Biochemist: What is the starting design, and how does it sit on its target, an Hpt domain-containing protein from Thalassotalea?

Target sequence: MANKPLIDETLLSGYIESLGKNIVEQMFGLYKEQSVIYINEIAATLPDGSQQDWHERCHKFKGAASSVGLLQMHAYMVEIEHSQAPSDEKQAFVKEMLALNEASIETFKKWLDTH

Starting minibinder: MKRYTEEEALDIVRKKLKPSFKDDEEFEEKYRKAERIIRFLFKNGYDDGADFILEFIKSLFQQ

Modelled complex:
Amino acid sequence: MANKPLIDETLLSGYIESLGKNIVEQMFGLYKEQSVIYINEIAATLPDGSQQDWHERCHKFKGAASSVGLLQMHAYMVEIEHSQAPSDEKQAFVKEMLALNEASIETFKKWLDTH
Amino acid sequence: MKRYTEEEALDIVRKKLKPSFKDDEEFEEKYRKAERIIRFLFKNGYDDGADFILEFIKSLFQQ
């Protein structure tokens, strides 16, 4: 995981070639807003411990991350979306999601600014 | 949890957005752009991201 790049540069280059940089910038802008909403929805599942709610919300965020080429974020969500861990451990997963999402967004922005 | 096939996503875009345009040529230009996005993403195996992709297409047409 630590050796995997944060972003899929081949995918993003393909997006720019096929769709144009302005479209990719708009998609990234929406991802920044929506990713926070999705993570908050995942966190909101934890008080009652519903496994189905956890899985469904994680799966939705996983899909968004893969759509914009966030390789580490996607791999992490694959790892935890079916977790049956107790709510306190899942709270730690959400904290890790937030940190990884922030790092992924920063890397994406820097890459986009130089390409 | 709703998952969409590529064809379902394309159908949603056409049906929801075409009535907003009086100019068929303008609609078809924007639809071709949306189609390229959807087909490219589904070709790369991102059908699990359909909710995000459709939200993005909707945001494009609000501009």
């Amino acid at each position: 995981m630590a050796n995997k790049p944060l972003i899929d540069e081949t995918l993003l280059s393909g997006y720019i070639e096929s769709l144009g940089k302005n479209i990719v910038e708009q998609m990234f802008g929406l991802y920044k807003e929506q990713s926070v909403i999705y993570i908050n929805e995942i966190a909101a599942t934890l008080p009652d411990g519903s496994q189905q709610d956890w899985h469904e919300r994680c799966h939705k965020f996983k899909g968004a991350a893969s759509s914009v080429g966030l390789l580490q974020m996607h791999a992490y969500m694959v790892e935890i979306e079916h977790s049956q861990a107790p709510s306190d451990e899942k709270q730690a997963f959400v904290k890790e999601m937030l940190a990884l999402n922030e790092a992924s967004i920063e890397t994406f922005k820097k890459w986009l600014d130089t390409h | 949890m709703k998952r969409y096939t590529e064809e379902e996503a394309l159908d949603i875009v056409r049906k929801k957005l075409k009535p907003s345009f009086k100019d068929d040529e303008e609609f078809e230009e924007k639809y071709r752009k949306a189609e390229r996005i959807i087909r490219f993403l589904f070709k790369n195996g991102y059908d699990d991201g359909a909710d995000f992709i459709l939200e993005f297409i909707k945001s494009l047409f609000q501009q």

Structural biologist: All structures and binding effects here are predicted, not measured. The binder's helix 2 lays Ile37, Phe40 and Leu41 against the target around Tyr15 and Leu19. From helix 3, Phe52 settles among target Leu30, Tyr31, Gln34, Ala64 and Val68, while Phe56 covers target Ile23, Gln26, Met27 and Leu30. Each step mutates the best binder so far, the parent sequence, and is compared with it.

Biochemist: What does Tyr46Ala + Gly49Asp + Phe56Ala do?

Structural biologist: It ranks worse, and no reliable pose emerges. The alanines remove rings that rest on target Ser66 and the Met27 patch, while Asp49 adds charge near target Ala64. Any of these could be responsible.

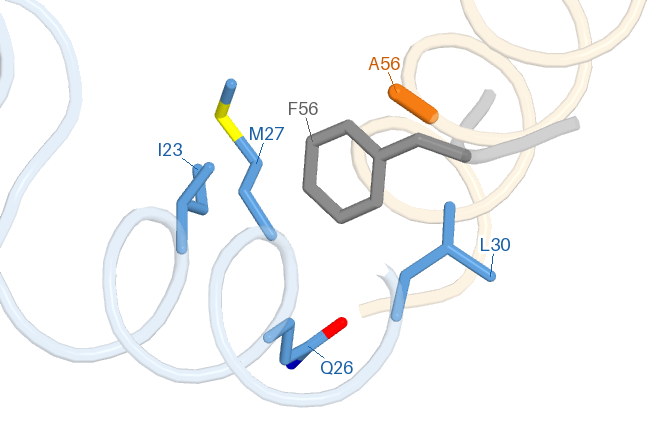
Phe56Ala near target Ile23, Met27 and Leu30, with the old side chain gray, the new one orange and target residues blue. Only one of the repeated predictions is pictured each time, with dashes for its possible hydrogen bonds; the discussion ignores those that don't recur across predictions.

Biochemist: And Arg36Asn + Ile37Gln + Leu41Trp, on helix 2?

Structural biologist: This scores below the parent sequence and cannot be placed with confidence. The original residues respectively hydrogen-bond to the target's Ser18 backbone, touch its Leu19 and lean on its Tyr15. Polar glutamine or bulky tryptophan may fit that greasy surface poorly.

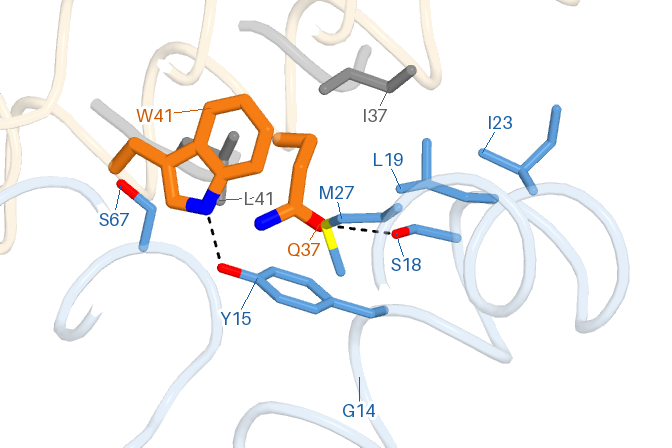
Ile37Gln + Leu41Trp beside target Tyr15 and Leu19.

Biochemist: How about Gly49His + Glu55Leu?

Structural biologist: It ranks about the same, so neither is kept. On helix 3, Leu55 packs against target Leu30 and Gln34, where glutamate only grazes Leu30. His49, like the glycine, makes little contact.

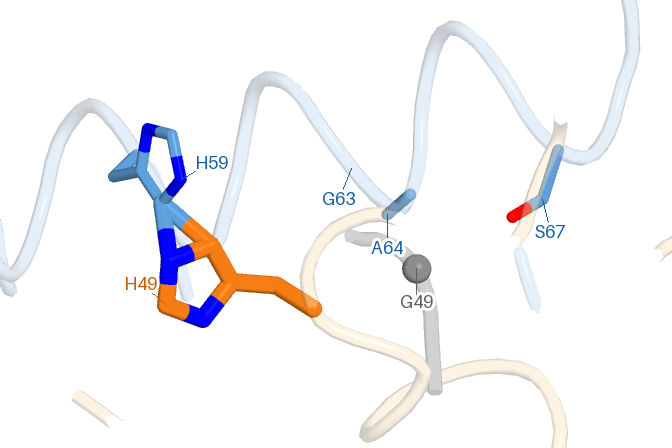
Gly49His near target His59, Gly63 and Ala64.

Biochemist: What comes of Ile37Leu + Tyr46Trp + Asp51Glu?

Structural biologist: Predicted affinity is essentially unchanged, and the parent sequence stays. Leu37 preserves the hydrophobic contact with target Leu19. Trp46 leaves target Ser66, and Glu51 loses a faint touch on target Lys60, with no evident net cost.

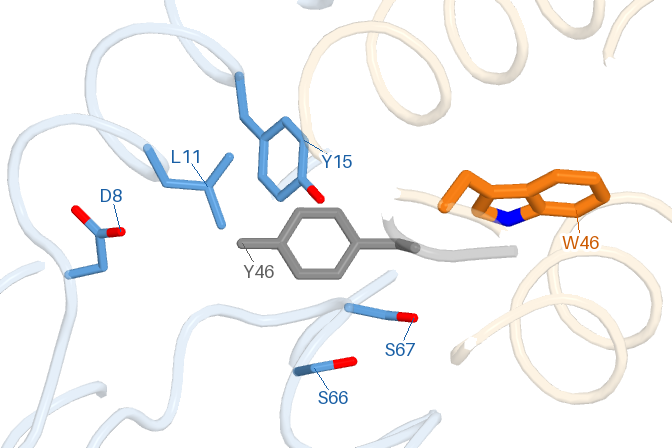
Tyr46Trp near target Asp8, Leu11 and Ser66.

Biochemist: And Phe52Asn + Phe56Tyr + Leu60Tyr?

Structural biologist: That design is predicted to bind more weakly, with an uncertain pose. These helix 3 positions normally cover the target from Ile23 across to Val68. Making them more polar probably suits that largely nonpolar surface badly.

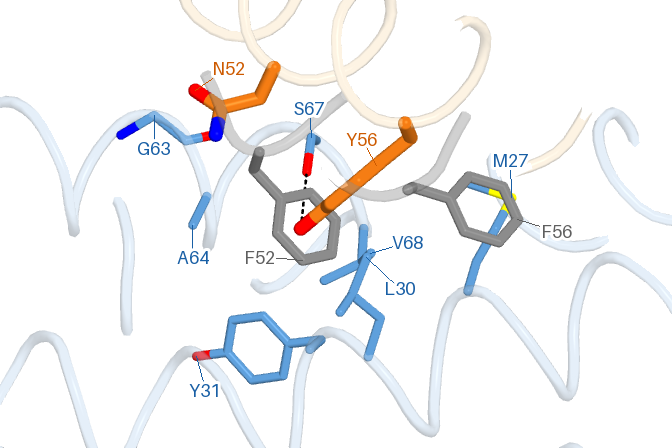
Phe52Asn + Phe56Tyr beside target Met27, Leu30 and Tyr31.

Biochemist: What happens with Phe40Leu + Glu55Leu?

Structural biologist: It scores above the parent sequence and replaces it. Leu40 keeps the ring's contact with target Tyr15 but not Leu11 or Gly14, and Leu55 again reaches target Leu30 and Gln34. Binder Asp48 also gains a hydrogen bond to target Ser66. Glu55Leu brings no net gain alongside Gly49His, so it cannot simply take the credit.

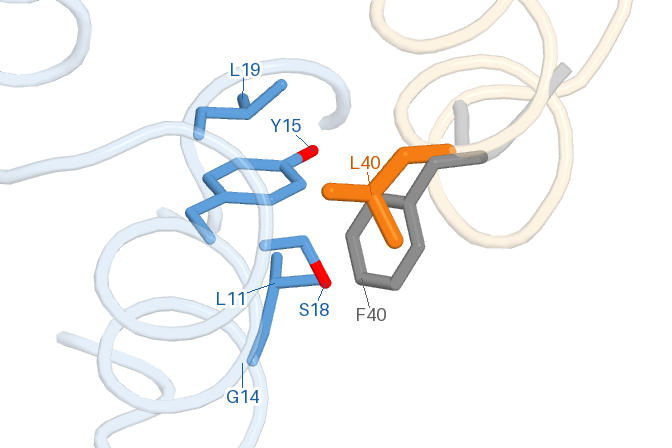
Phe40Leu beside target Leu11, Gly14 and Tyr15.

Biochemist: What about Arg3Asp + Asn44Arg?

Structural biologist: The pair is expected to enhance affinity, and both carry forward. In the opening loop, Asp3 hydrogen-bonds to target His59, which arginine only brushes. On helix 2, Arg44 retains asparagine's contact with target Leu11, adds Thr10 and forms a salt bridge with Asp8. Better polar pairing at either site may explain the gain.

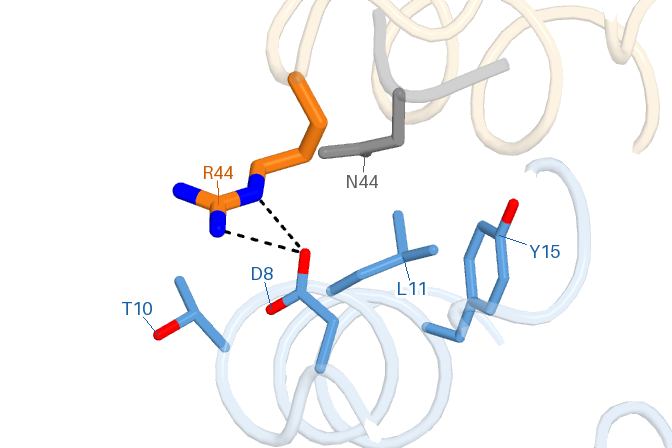
Asn44Arg beside target Asp8, Thr10 and Leu11.

Biochemist: How does Arg36Ser + Ile37Arg fare?

Structural biologist: It ranks far worse, without a dependable pose. Serine lacks arginine's reach toward target Ser18, and Arg37 puts a charge where isoleucine meets target Leu19. Both are plausible causes.

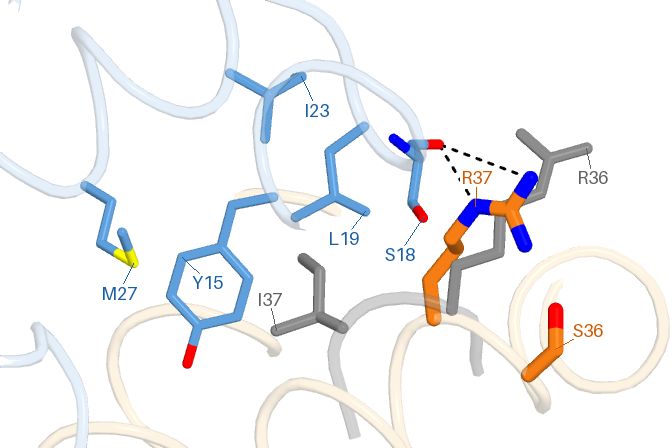
Arg36Ser + Ile37Arg near target Ser18 and Leu19.

Biochemist: And Arg36Lys + Tyr46Phe?

Structural biologist: This is expected to reduce affinity. Lys36 still bonds to the target's Ser18 backbone. Loop residue Tyr46, however, by now hydrogen-bonds to target Asp8 and rests on Leu11 and Ser66, whereas phenylalanine holds no stable contact. That suggests the hydroxyl anchors the ring.

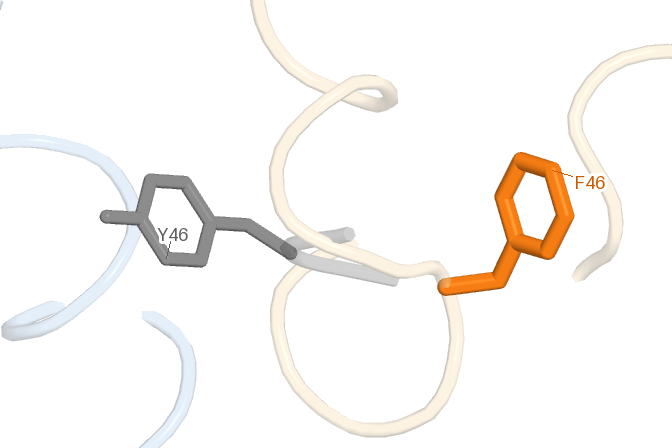
Tyr46Phe, with the old binder laid onto the new pose.

Biochemist: What does Asp48Leu + Leu55Gly give?

Structural biologist: It scores far below the parent sequence. Asp48, on helix 3, forms a salt bridge with target Lys62 and hydrogen bonds with Ser66 and His74, which leucine's side chain cannot do. Gly55 gives up the packing on target Leu30 and Gln34 and may also loosen the helix.

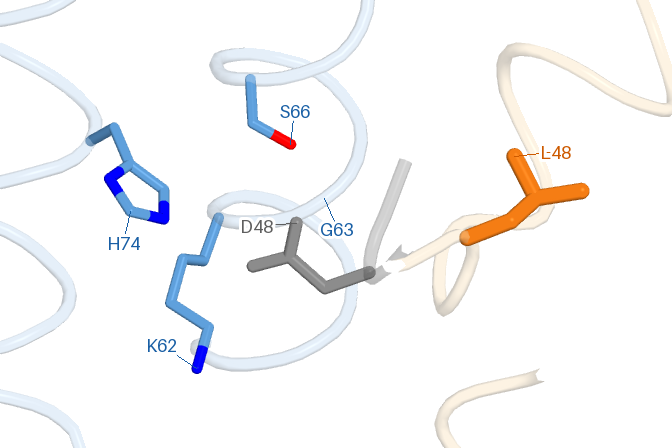
Asp48Leu near target Lys62, Ser66 and His74.

Biochemist: How about Arg44Ile + Tyr46Leu + Phe52Tyr?

Structural biologist: That variant is predicted to bind far more weakly. Ile44 and Leu46 forfeit the salt bridge and hydrogen bond to target Asp8. Tyr52 stays in the pocket and bonds to the target's Met27 backbone, so the lost polar links are a likely cause, though burying a hydroxyl could also cost something.

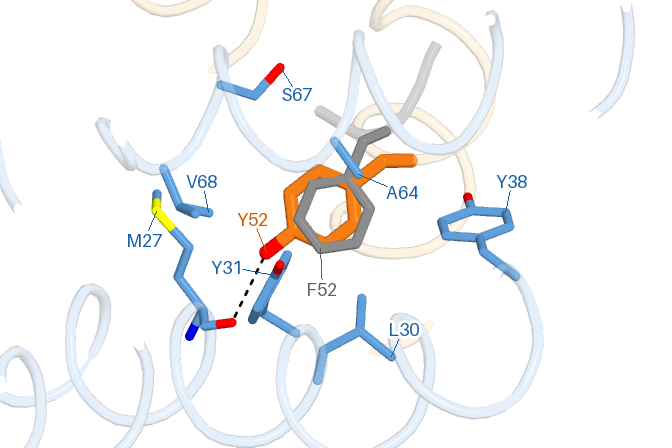
Phe52Tyr among target Met27, Leu30, Tyr31 and Ala64.

Biochemist: And Leu40Tyr + Phe56Met + Leu60Phe?

Structural biologist: It ranks far worse. Position 40 shifts from target Gly14 and Tyr15 to Leu11. Met56 keeps target Met27 and Leu30 but releases Ile23 and Gln26, which Phe60 now covers. Binder Gln63 also loses its hydrogen bond to target Gln26. The contacts single out no culprit.

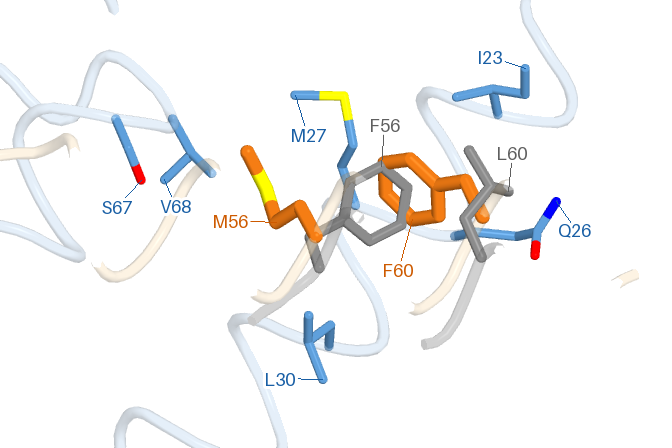
Phe56Met + Leu60Phe beside target Ile23, Gln26, Met27 and Leu30.

Biochemist: What follows from Arg44Gln + Ile53Arg?

Structural biologist: The result scores below the parent sequence. Gln44 keeps the packing but trades the salt bridge with target Asp8 for a hydrogen bond. Arg53, on helix 3, bonds to target Ser66 and Ser67 but drops isoleucine's contact with Met27. The new bonds apparently fail to repay those losses.

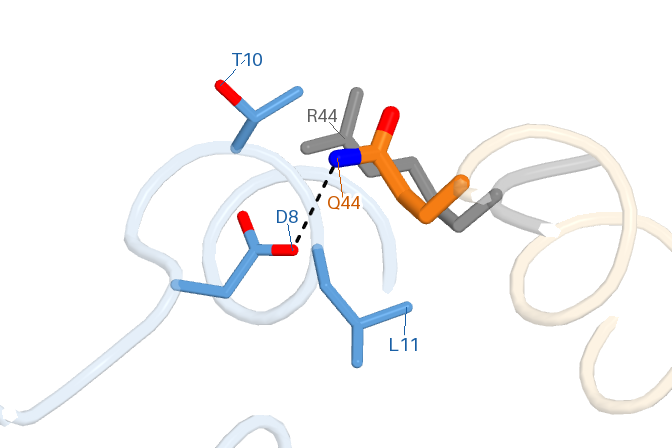
Arg44Gln beside target Asp8, Thr10 and Leu11.

Biochemist: And Tyr46Asp + Leu60Phe?

Structural biologist: These mutations are expected to reduce affinity. Asp46 loses tyrosine's hold on target Asp8 and Leu11, and the neighboring acids may repel each other. Phe60, like the leucine, only skims the target near Gln26.

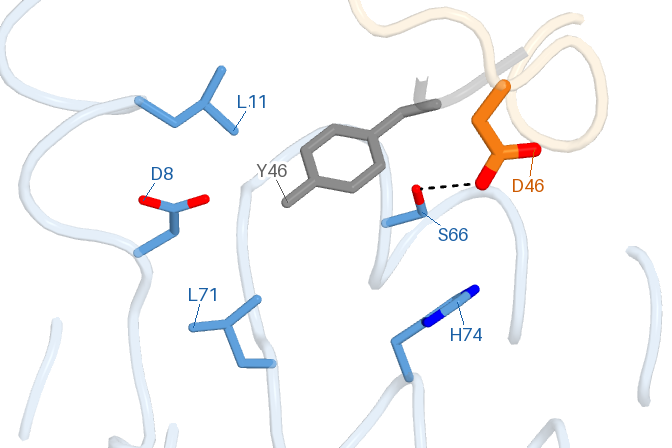
Tyr46Asp near target Asp8, Leu11, Ser66 and His74.

Biochemist: What about Lys33Pro + Arg44Leu + Leu60Asn?

Structural biologist: This step ranks far worse, and its pose is unresolved. Proline may distort helix 2 where Lys33 meets target Ile23, and Leu44 cannot pair with target Asp8. Asn60 replaces a residue that is only marginally in contact.

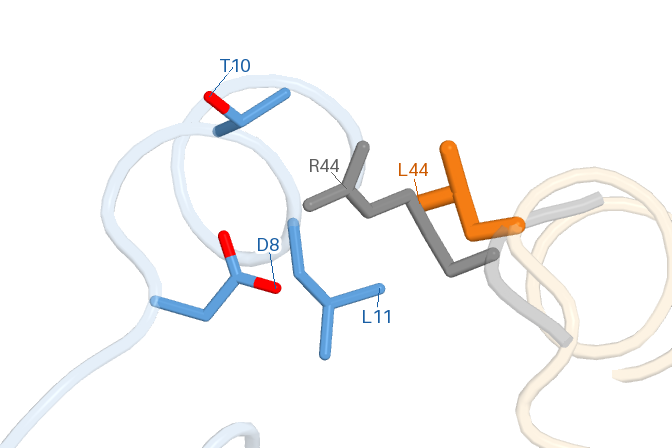
Arg44Leu near target Asp8, Thr10 and Leu11.

Biochemist: How does Arg36Lys + Ile37Trp + Gln63Asn do?

Structural biologist: It is predicted to bind much more weakly. Trp37 extends beyond target Leu19 to Tyr15 and Met27, but Lys36 and terminal Asn63 lose the hydrogen bonds to target Ser18 and Gln26. Since Lys36 keeps its bond in the earlier step, the large ring may be displacing its neighbors.

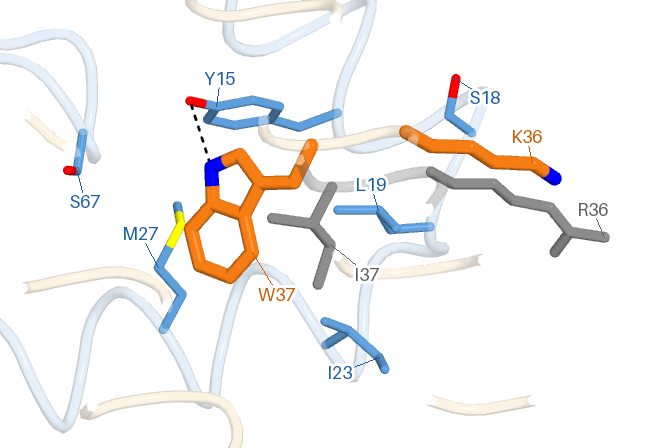
Arg36Lys + Ile37Trp beside target Tyr15, Ser18, Leu19 and Met27.

Biochemist: And Arg36Ala + Leu60Ile?

Structural biologist: It scores about level with the parent sequence and is not adopted. Ala36 loses the bond to target Ser18 and the packing on Leu19, while Ile60 settles against target Gln26. Either Arg36 contributes little or new packing offsets its removal.

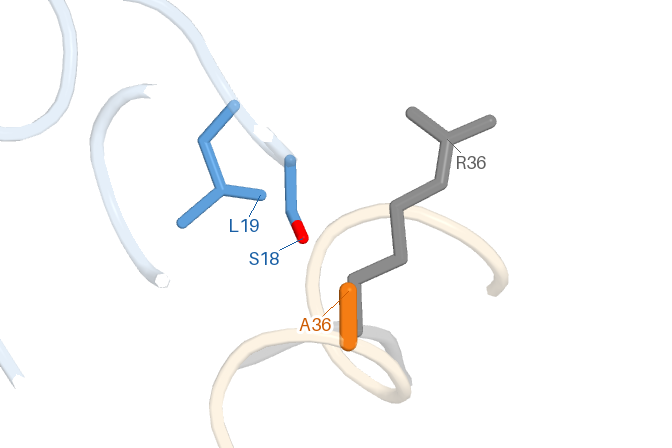
Arg36Ala near target Ser18 and Leu19.

Biochemist: What does Phe52Ala + Phe56Ala do?

Structural biologist: It is expected to reduce affinity sharply. Ala52 meets only target Gly63, and Ala56 scarcely reaches target Leu30 and Ser67. Methyl groups presumably cannot cover the hydrophobic surface that the rings occupy.

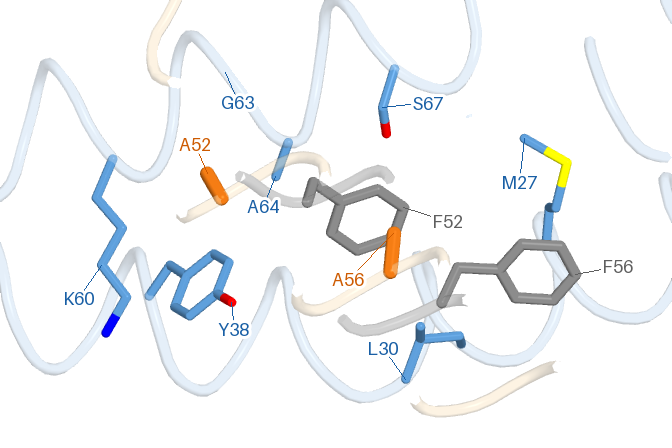
Phe52Ala + Phe56Ala near target Met27, Leu30, Gly63 and Ala64.

Biochemist: How about Ile53Val + Phe56Ile + Gln63Trp?

Structural biologist: It ranks better and becomes the parent sequence. Val53 keeps target Ser67 but loses Met27, Ile56 retains only target Met27 and Leu30, and Trp63 gives up the bond to target Gln26. Those losses do not explain the gain. Elsewhere, binder Ile37, Phe52 and Leu60 pick up target Tyr15, Tyr38 and Ile23 respectively, so smaller side chains may let the helices seat better.

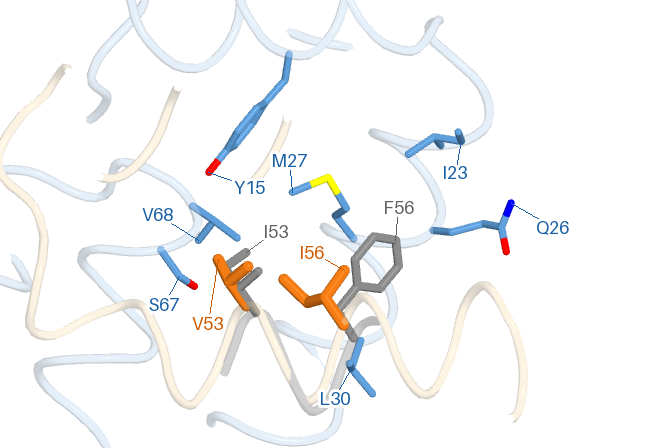
Ile53Val + Phe56Ile beside target Met27, Leu30 and Ser67.

Biochemist: Where does that leave the design?

Structural biologist: That one is the best overall and ranks far better than the start. It carries Arg3Asp + Phe40Leu + Asn44Arg + Ile53Val + Glu55Leu + Phe56Ile + Gln63Trp, and its interface is confidently predicted.

Final sequence: MKDYTEEEALDIVRKKLKPSFKDDEEFEEKYRKAERIIRLLFKRGYDDGADFVLLIIKSLFQW

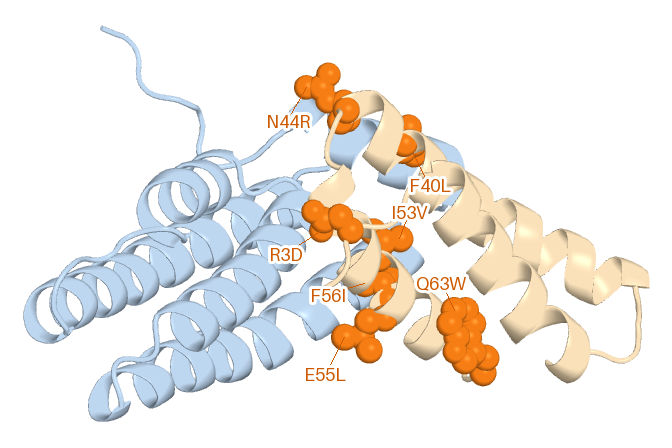
The whole final complex, with the target pale blue, the binder pale orange and side chains that differ from the start as orange spheres.

Biochemist: So what does this target want from a binder?

Structural biologist: The predictions favor a hydrophobic center with matched polar edges, although grouped mutations leave individual roles inferred. On helix 3, that means phenylalanine at 52 in the pocket by target Tyr31 and Ala64, with aliphatic residues at 53, 55 and 56 against target Ser67, Leu30 and Met27. On helix 2, medium-sized hydrophobic residues at 37 and 40 suit target Tyr15 and Leu19.

At the edges, they favor Arg44 and Tyr46 facing target Asp8, Asp48 facing target Lys62, Ser66 and His74, and Asp3 facing target His59. Binder positions 36 and 63 appear more negotiable, since their hydrogen bonds can go without a net penalty. The changes to avoid, by these predictions, are polar or bulky residues at 37, loss of the partners for target Asp8 and Lys62, and cutting both 52 and 56 down to alanine.